# Side-chain preferences of a minibinder against a bacterial gamma-glutamylcyclotransferase

An arginine on a loop of this bacterial gamma-glutamylcyclotransferase was the most distinctive residue of the site, meeting a helix, a turn and the tail of a 74-residue minibinder while pairing with several of its carboxylates. All structures and binding changes described here were computed, not measured.

Target sequence: MYYFAYGSNMDQADLDRWCEEKGFKKIHFKQVIPAKLVGYQLLFNYYSLSRAGGAANIQESTDHGVYGLLVELEDQHLLTIRAKEGFPRNYDEIFVDVEGLDGTTYQDVVTYQVVPAKRTSDHQPPSRYYLDLIIHNARKYGFPMDYIRMLEGVRHQQK

Starting binder: QKKFNLLFETRKILRALAGMDAEEEIKFLKQQIEYFKKKLKKDPEDSNLEDFLDHLEALLFMVENGEDDDDDGA

In silico complex, binder last:
């Protein structure tokens, strides 16, 4: 099945750390494709207790896009993603169409969005470590430079 | 026989857990694990049912350690 990662789940080492800490089997990605979710905007309007700071969210926004990784994974690995997202209490599952940077459209891709009740009206600064997970993978997978500059301008915690 | 629907059955469990406190979650998960272990003995080749049980055990471990409301960010 196909899953769209736009935050820390783009970083394999961070996923592996979390799986080991929580006693889950490591997640195997069968395929990884850089992709764009059109008509959504990346924002940090959710406070994650385990991250001790703002965590990534997406919301509909005309004229914006979110870059991330389209990943193919076995069904059992989605169960681990659900647990990492605190589904359904913290993030909910939504289904979207994404455009691979290879020009292919993928339909009915699962991704995760903060539940309405936990969205804050103000920006929640992410930790530097959390934001760096996103920036590192944005560079690694060749996201557009304007998108990377936007990420680098996100107001983050000083520590 | 139809193969156990892993994603659907797990989603059902997670929705039920969302309405419970930690003590209720532990009791419910232990009951589900016991029930499905018996079901697996009758159909030991069902890999989806094995994966389902493994996931229930992982969820139980998280709840017993006070981690059931956590997330690690998208």
């Amino acid at each position: 099945m196909y899953y769209f990662a736009y935050g820390s789940n783009m970083d394999q080492a961070d996923l592996d750390r979390w799986c080991e800490e929580k006693g889950f089997k490591k997640i195997h990605f069968k395929q990884v494709i850089p992709a764009k979710l059109v008509g959504y905007q990346l924002l940090f309007n959710y406070y994650s207790l385990s991250r001790a700071g703002g965590a990534a969210n997406i919301q509909e926004s005309t004229d914006h896009g979110v870059y991330g990784l389209l990943v193919e994974l076995e069904d059992q690995h989605l169960l681990t993603i659900r647990a990492k997202e605190g589904f359904p209490r913290n993030y909910d599952e939504i289904f979207v169409d994404v455009e691979g940077l290879d020009g292919t459209t993928y339909q009915d891709v699962v991704t995760y969005q903060v539940v309405p009740a936990k969205r804050t009206s103000d920006h929640q600064p992410p930790s530097r470590y959390y934001l760096d997970l996103i920036i590192h993978n944005a560079r690694k997978y060749g996201f557009p430079m304007d998108y990377i500059r936007m990420l680098e301008g996100v107001r983050h915690q000083q520590k | 026989q139809k193969k156990f629907n892993l994603l659907f059955e797990t989603r059902k469990i997670l929705r039920a857990l969302a309405g419970m406190d930690a003590e209720e979650e532990i009791k419910f998960l232990k009951q589900q694990i016991e029930y499905f272990k018996k079901k697996l003995k009758k159909d030991p080749e069902d890999s989806n049912l094995e994966d389902f049980l493994d996931h229930l055990e992982a969820l139980l471990f998280m709840v017993e350690n006070g981690e059931d409301d956590d997330d690690d960010g998208a």

That arginine was target Arg89. The binder's first helix lay along target Leu79, Arg82 and Phe87, its third helix covered target Phe24, and its acidic tail reached a pocket lined by target Ser8, Arg51, Lys84 and Glu85. Each design was compared with its parent, the best sequence up to that point.

## 1. Position 72

Changing binder Asp72 to Lys was predicted to weaken binding. The tail aspartate had formed salt bridges with target Arg17, Arg51 and Lys84, hydrogen-bonded to Ser50 and packed against Trp18. Lysine kept only a backbone hydrogen bond to Arg51, probably because its positive charge suited this basic cluster poorly. The starting binder remained the parent.

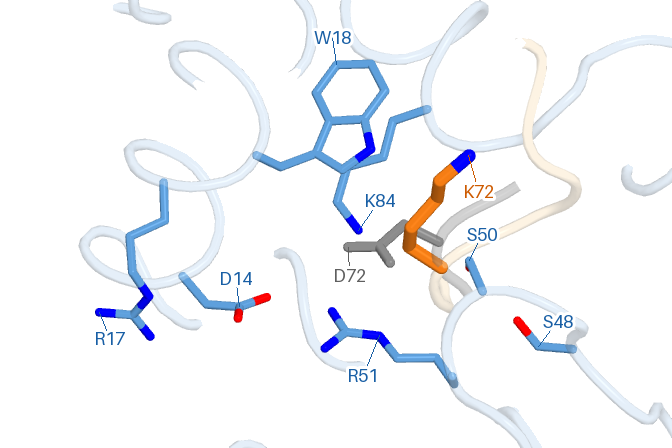
Binder Asp72 to Lys near target Arg17, Arg51 and Lys84, with the old side chain gray, the new one orange and target residues blue. In every panel, a dashed line is a polar contact in that particular model; the description keeps to bonds found in a majority of the models.

## 2. Positions 15 and 71

With binder Arg15 to Ser and Asp71 to Gln, the modelled interface deteriorated sharply. Serine, in the first helix, lost the arginine's salt bridge to target Asp92. In the tail, glutamine gave up side-chain hydrogen bonds to target Tyr46, Ser48 and Asn90. Either loss could have been responsible, and neither substitution was kept.

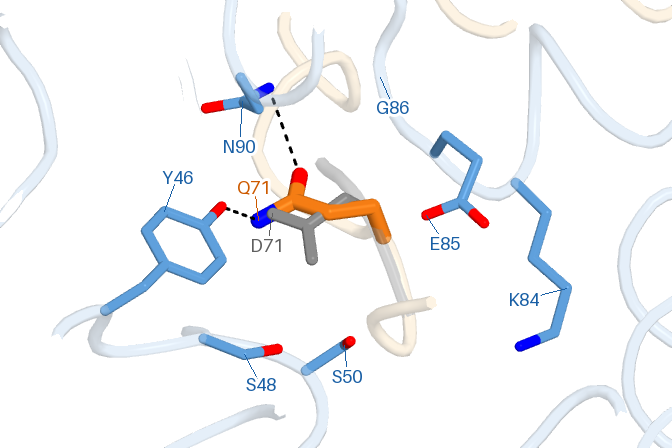
Binder Asp71 to Gln beside target Tyr46, Ser48, Glu85 and Asn90.

## 3. Position 18

Binder Ala18 to Phe had a strongly negative predicted effect and was discarded. The alanine, at the end of the first helix, had rested against target Pro88 and made a backbone hydrogen bond to Arg89. The variant could not be placed reliably on the target, perhaps because so close an approach left no room for a ring.

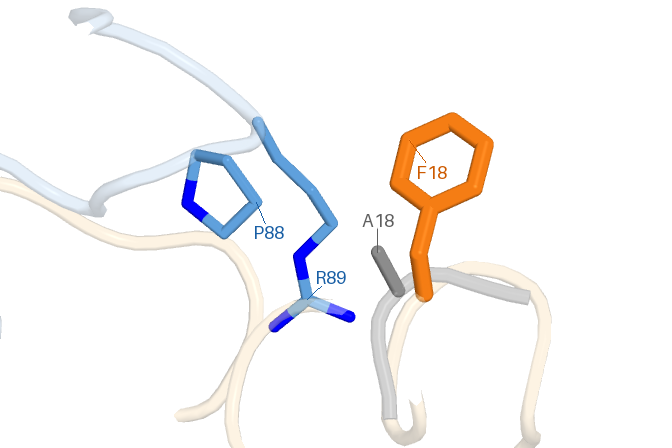
Binder Ala18 to Phe with target Pro88 and Arg89.

## 4. Positions 15 and 25

The design combining binder Arg15 to Tyr and Glu25 to Leu was far inferior by the score. Tyrosine packed against target Phe87 and Pro88 and hydrogen-bonded to Asp92, but could not reproduce the salt bridge. Leucine, in the second helix, only grazed target Arg89, with which the glutamate had paired. The new packing apparently did not repay the lost charge pairing, and the parent stood.

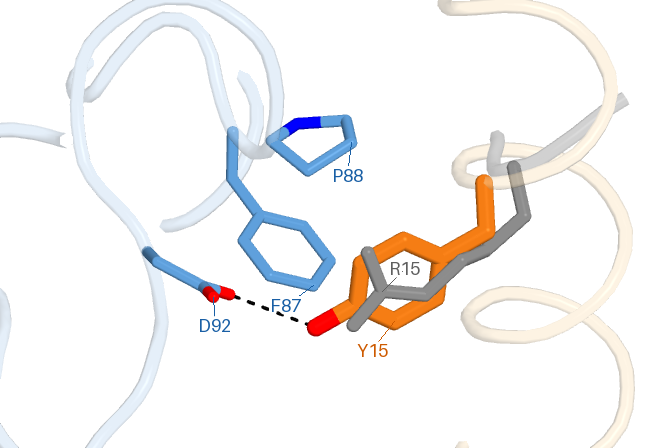
Binder Arg15 to Tyr alongside target Phe87, Pro88 and Asp92.

## 5. Positions 15 and 55

Together, binder Arg15 to Gln and His55 to Met were predicted to destabilize the complex, and both were dropped. Methionine, in the third helix, contacted target Leu79 as histidine had. Glutamine lost the bridge to target Asp92 and merely brushed Pro88. That bridge was the more visible loss, although the methionine could not be cleared of a role.

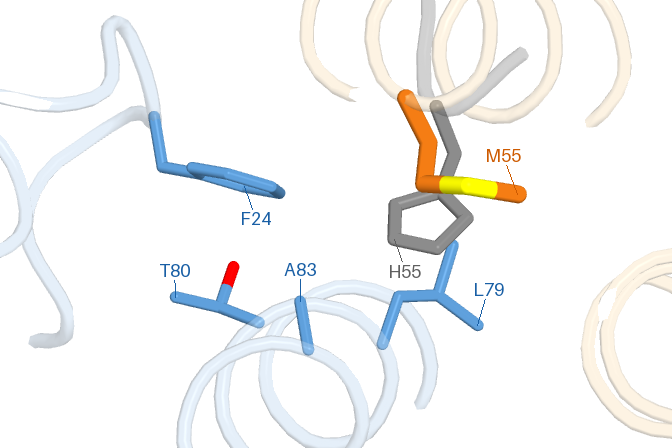
Binder His55 to Met near target Phe24, Leu79, Thr80 and Ala83.

## 6. Positions 6 and 20

Binder Leu6 to Met, paired with Met20 to Ser, was predicted to weaken binding greatly. In the parent, Leu6 of the first helix lay against target Asp75, Gln76 and Leu79, and Met20, in the following turn, made a backbone hydrogen bond to target Arg89. The variant had no dependable binding arrangement, so its contacts could not explain the result. It was set aside.

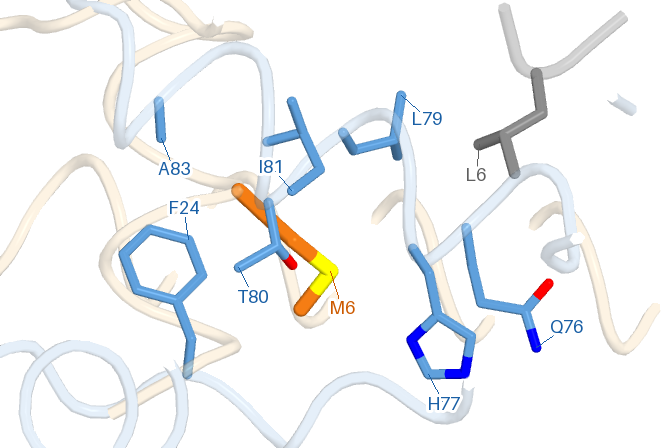
Binder Leu6 to Met, with the variant laid onto the earlier design's pose, near target Gln76, Leu79 and Thr80.

## 7. Position 20

Changing binder Met20 to Phe alone made the modelled interface deteriorate markedly. The backbone hydrogen bond to target Arg89 disappeared, and the first helix shifted: binder Leu6 left target Asp75 and Leu79, while binder Thr10 moved against target Asp75 and Gln76. Methionine may have shaped the turn in a way that phenylalanine could not, and it was retained.

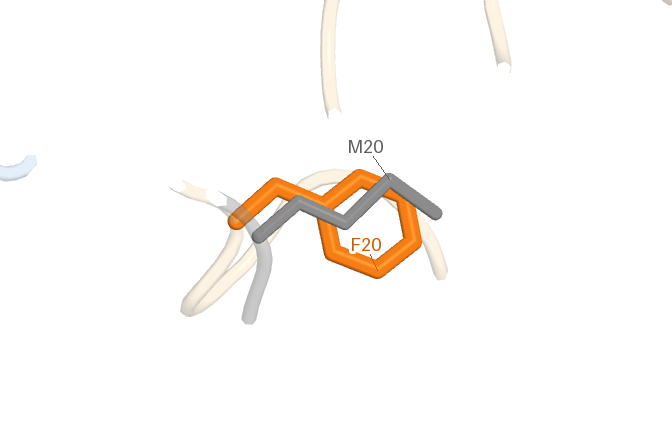
Binder Met20 to Phe, with the old binder laid onto the new pose and no target residue close enough to be drawn.

## 8. Position 6

For binder Leu6 to Ile, the predicted effect was positive. Isoleucine still packed against target Gln76 and Leu79 but no longer against Asp75, and binder His55 gained contact with target Phe24. The differently branched side chain may have let the helices settle better, though these small changes did not clearly explain the gain. This design became the parent.

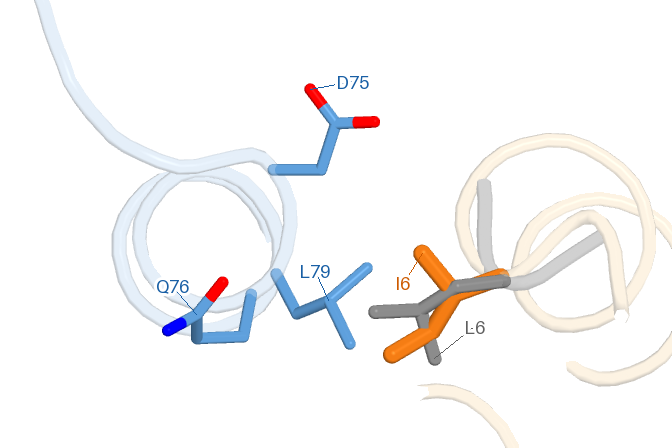
Binder Leu6 to Ile against target Asp75, Gln76 and Leu79.

## 9. Positions 14 and 73

Binder Leu14 to Ile with Gly73 to Trp was predicted to destabilize the complex severely and was not pursued. Leu14, in the first helix, had packed against target Arg82 and Phe87, while the backbone of Gly73, in the tail, hydrogen-bonded to target Ser8 and Lys84. No trustworthy placement emerged. Tryptophan plausibly overfilled the pocket, but its effect was not separated from that of isoleucine.

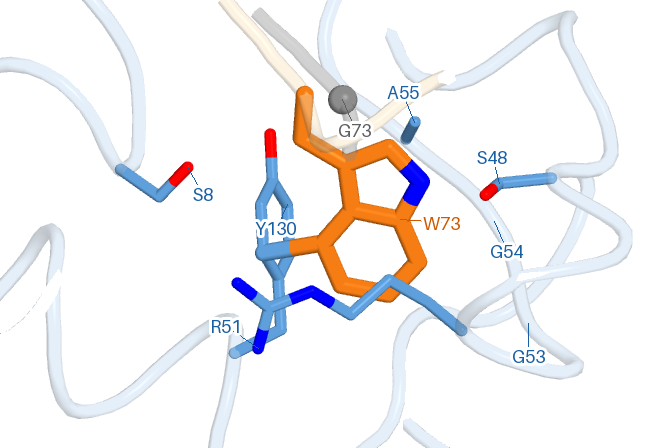
Binder Gly73 to Trp among target Ser8, Ser48, Arg51 and Tyr130.

## 10. Positions 71 and 74

The predicted effect of binder Asp71 to Lys and Ala74 to Met was strongly negative. Lysine lost the hydrogen bonds to target Tyr46, Ser48 and Asn90. Methionine, at the C-terminus, packed against target Glu85 and Tyr91 but lacked the alanine's backbone hydrogen bonds to those residues and to Ser8 and Tyr130. The longer side chains probably unseated the tail, and the parent was unchanged.

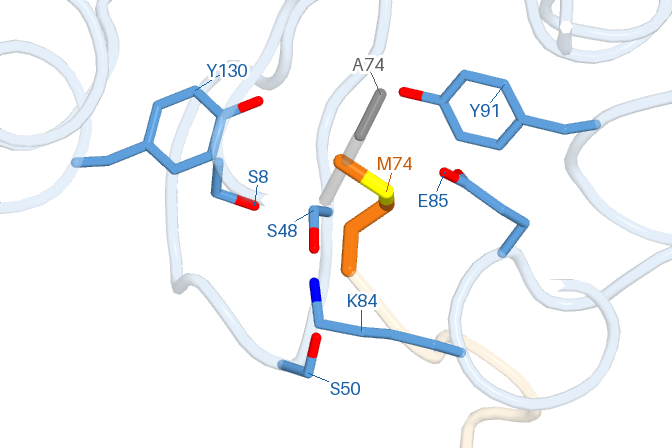
Binder Ala74 to Met, with the old binder laid onto the new pose, near target Ser8, Glu85, Tyr91 and Tyr130.

## 11. Positions 10 and 65

The modelled interface improved with binder Thr10 to Asp and Asn65 to Arg. Aspartate preserved the first helix's contact with target Leu79 and added a salt bridge to Arg82, a charge the neutral threonine could not complement. At the end of the third helix, where asparagine had made no stable contact, arginine hydrogen-bonded to the backbone of target Glu21. Either could have helped, and both entered the new parent.

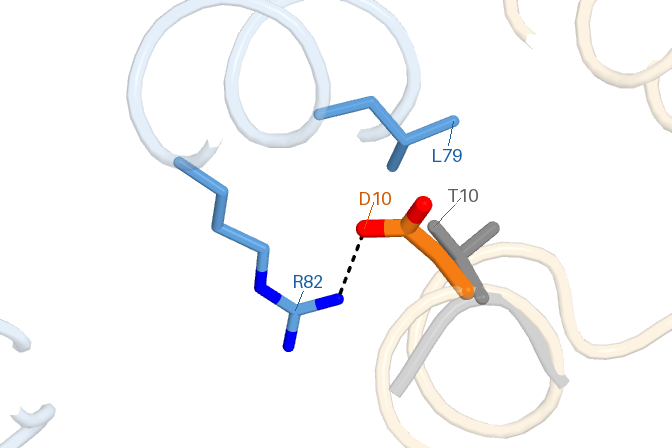
Binder Thr10 to Asp with target Leu79 and Arg82.

## 12. Positions 51 and 71

A design carrying binder Asp51 to Tyr and Asp71 to Ser was superior by the score and replaced the parent. In the third helix, tyrosine extended the contact with target Gln76 to Lys25 and His77. Serine exchanged the aspartate's side-chain hydrogen bonds for bonds to target Glu85 and the backbone of Lys84 and Glu85. A small hydroxyl group may have suited that acidic neighbour better than a carboxylate, although the gain belonged to the pair. Binder Asp69 also acquired a salt bridge to target Lys118, and binder Asp70 bonded to target Ser50.

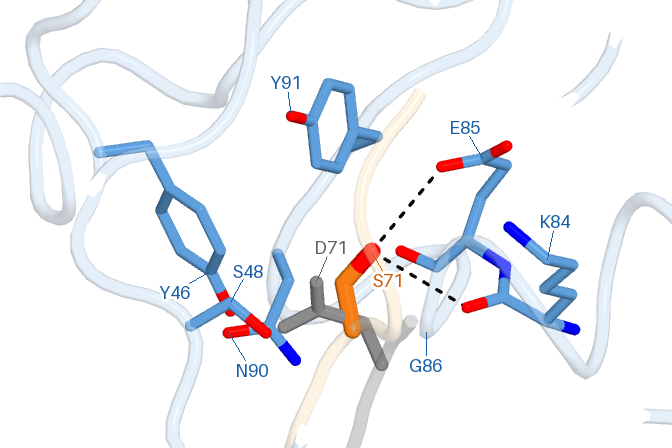
Binder Asp71 to Ser among target Tyr46, Ser48, Lys84, Glu85 and Asn90.

## 13. Positions 54 and 69

Binder Asp54 to Ser and Asp69 to Asn left predicted binding essentially unchanged. The third helix lost its salt bridge to target Lys25, and the tail lost its bridge to target Lys118. These pairs may have been exposed to water and so contributed little. The parent was kept.

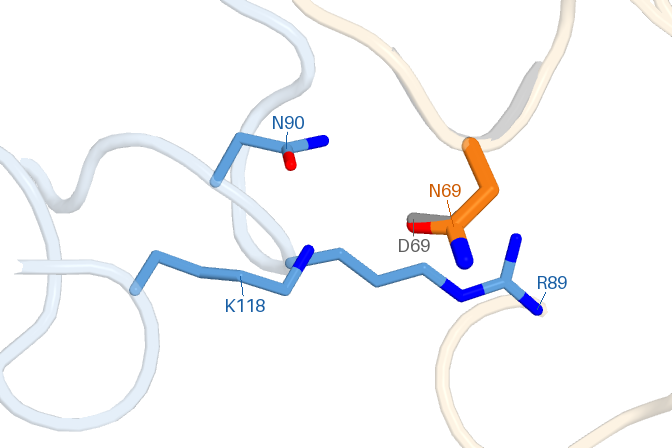
Binder Asp69 to Asn near target Arg89, Asn90 and Lys118.

## 14. Positions 53 and 65

With binder Leu53 to Ile and Arg65 to Asn, both in the third helix, the predicted effect was neutral and the parent stayed. Neither side chain at position 53 engaged the target steadily. Arg65 by then lay near the like charge of target Lys22, and the restored asparagine made no lasting contact. This suggested, without isolating it, that binder Asp10 had supplied most of the gain in design 11.

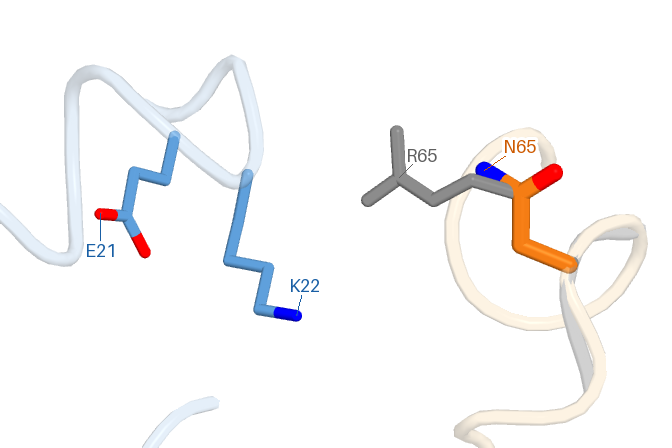
Binder Arg65 to Asn beside target Glu21 and Lys22.

## 15. Positions 25 and 74

Binder Glu25 to Gln with Ala74 to Thr was about level with the parent by the score and was not adopted. Glutamine gave up the salt bridge to target Arg89. Threonine retained backbone hydrogen bonds to target Ser8 and Tyr130, packed against Ala56 and bonded to Glu85 through its side chain. Both substitutions may have been tolerated, or a gain may have offset a loss.

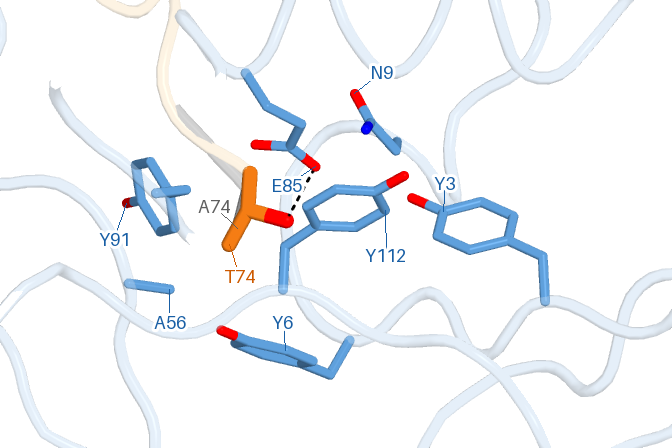
Binder Ala74 to Thr near target Tyr6, Ala56, Glu85 and Tyr91.

## 16. Positions 14 and 55

Combining binder Leu14 to Ile and His55 to Leu was predicted to weaken binding substantially. Ile14 still met target Arg82 and Phe87 and added Pro88, while Leu55 kept the histidine's contacts with target Phe24 and Leu79. Binder Leu59 lost touch with target Phe24, but the contacts hardly accounted for so large a decline. Both substitutions were rejected.

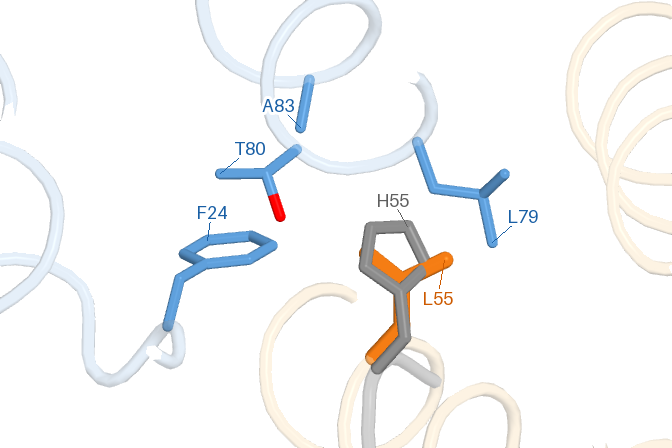
Binder His55 to Leu with target Phe24, Leu79, Thr80 and Ala83.

## 17. Positions 55 and 72

Binder His55 to Asp and Asp72 to Glu were predicted to destabilize the complex strongly, and the parent was retained. Asp55 hydrogen-bonded to target Thr80 but placed a charge against the nonpolar Phe24 and Leu79. Glu72 kept the bridges to target Arg17 and Arg51, lost its bonds to Lys84 and Ser50, and approached the like charge of Glu21. The misplaced charge, the longer side chain or both could have been the cause.

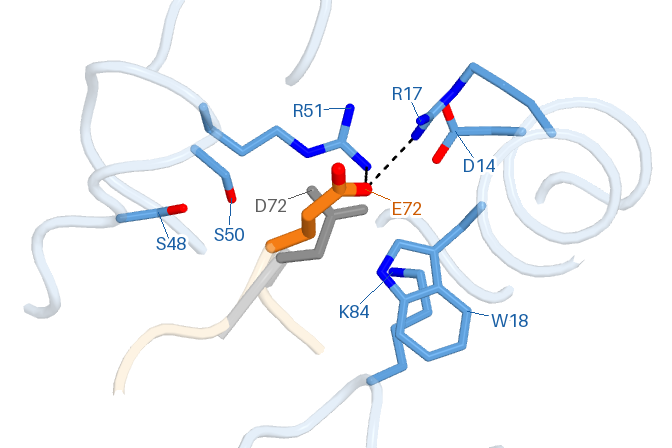
Binder Asp72 to Glu among target Arg17, Ser50, Arg51 and Lys84.

## What the target favors

The best sequence was design 12, which carried Leu6 to Ile, Thr10 to Asp, Asp51 to Tyr, Asn65 to Arg and Asp71 to Ser. It was far superior to the starting binder by the score, and its interface was modelled with confidence.

Best binder: QKKFNILFEDRKILRALAGMDAEEEIKFLKQQIEYFKKKLKKDPEDSNLEYFLDHLEALLFMVERGEDDDSDGA

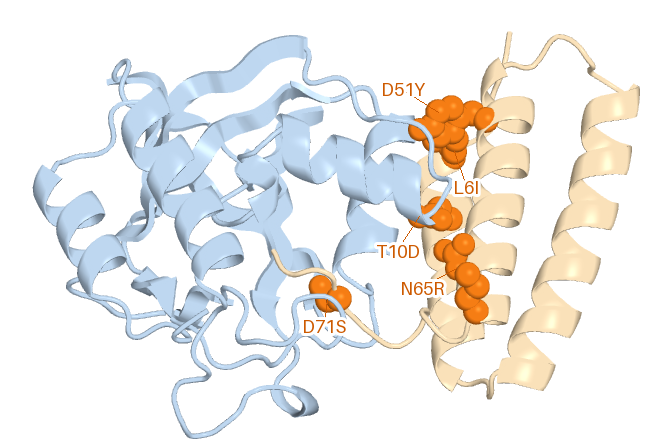
The whole final complex, with the target pale blue, the binder pale orange and the side chains that differ from the start as orange spheres.

In the binder's tail, the predictions favored short side chains: a hydroxyl at 71 near target Glu85, aspartate at 72 for target Arg17, Arg51 and Lys84, glycine at 73, and alanine or possibly threonine at 74. Every design that lengthened one of positions 71 to 73, or put methionine at 74, fared worse.

Along the first helix and its turn, they favored isoleucine at 6 against target Leu79, aspartate at 10 opposite target Arg82, leucine at 14 against target Phe87, and arginine at 15 for target Asp92. Ala18 and Met20 suited the approach to target Arg89. In the third helix, the preferred design had tyrosine at 51 over target Gln76 and His77, and histidine at 55 against target Phe24 and Leu79. Evidence for many of these positions came only from paired substitutions.

The charges at binder positions 25, 54, 65 and 69 appeared negotiable. The predictions argued most directly against phenylalanine at 18 or 20 and lysine at 72, and more tentatively against replacing Leu14, Arg15 or His55 or crowding the pocket that held the tail.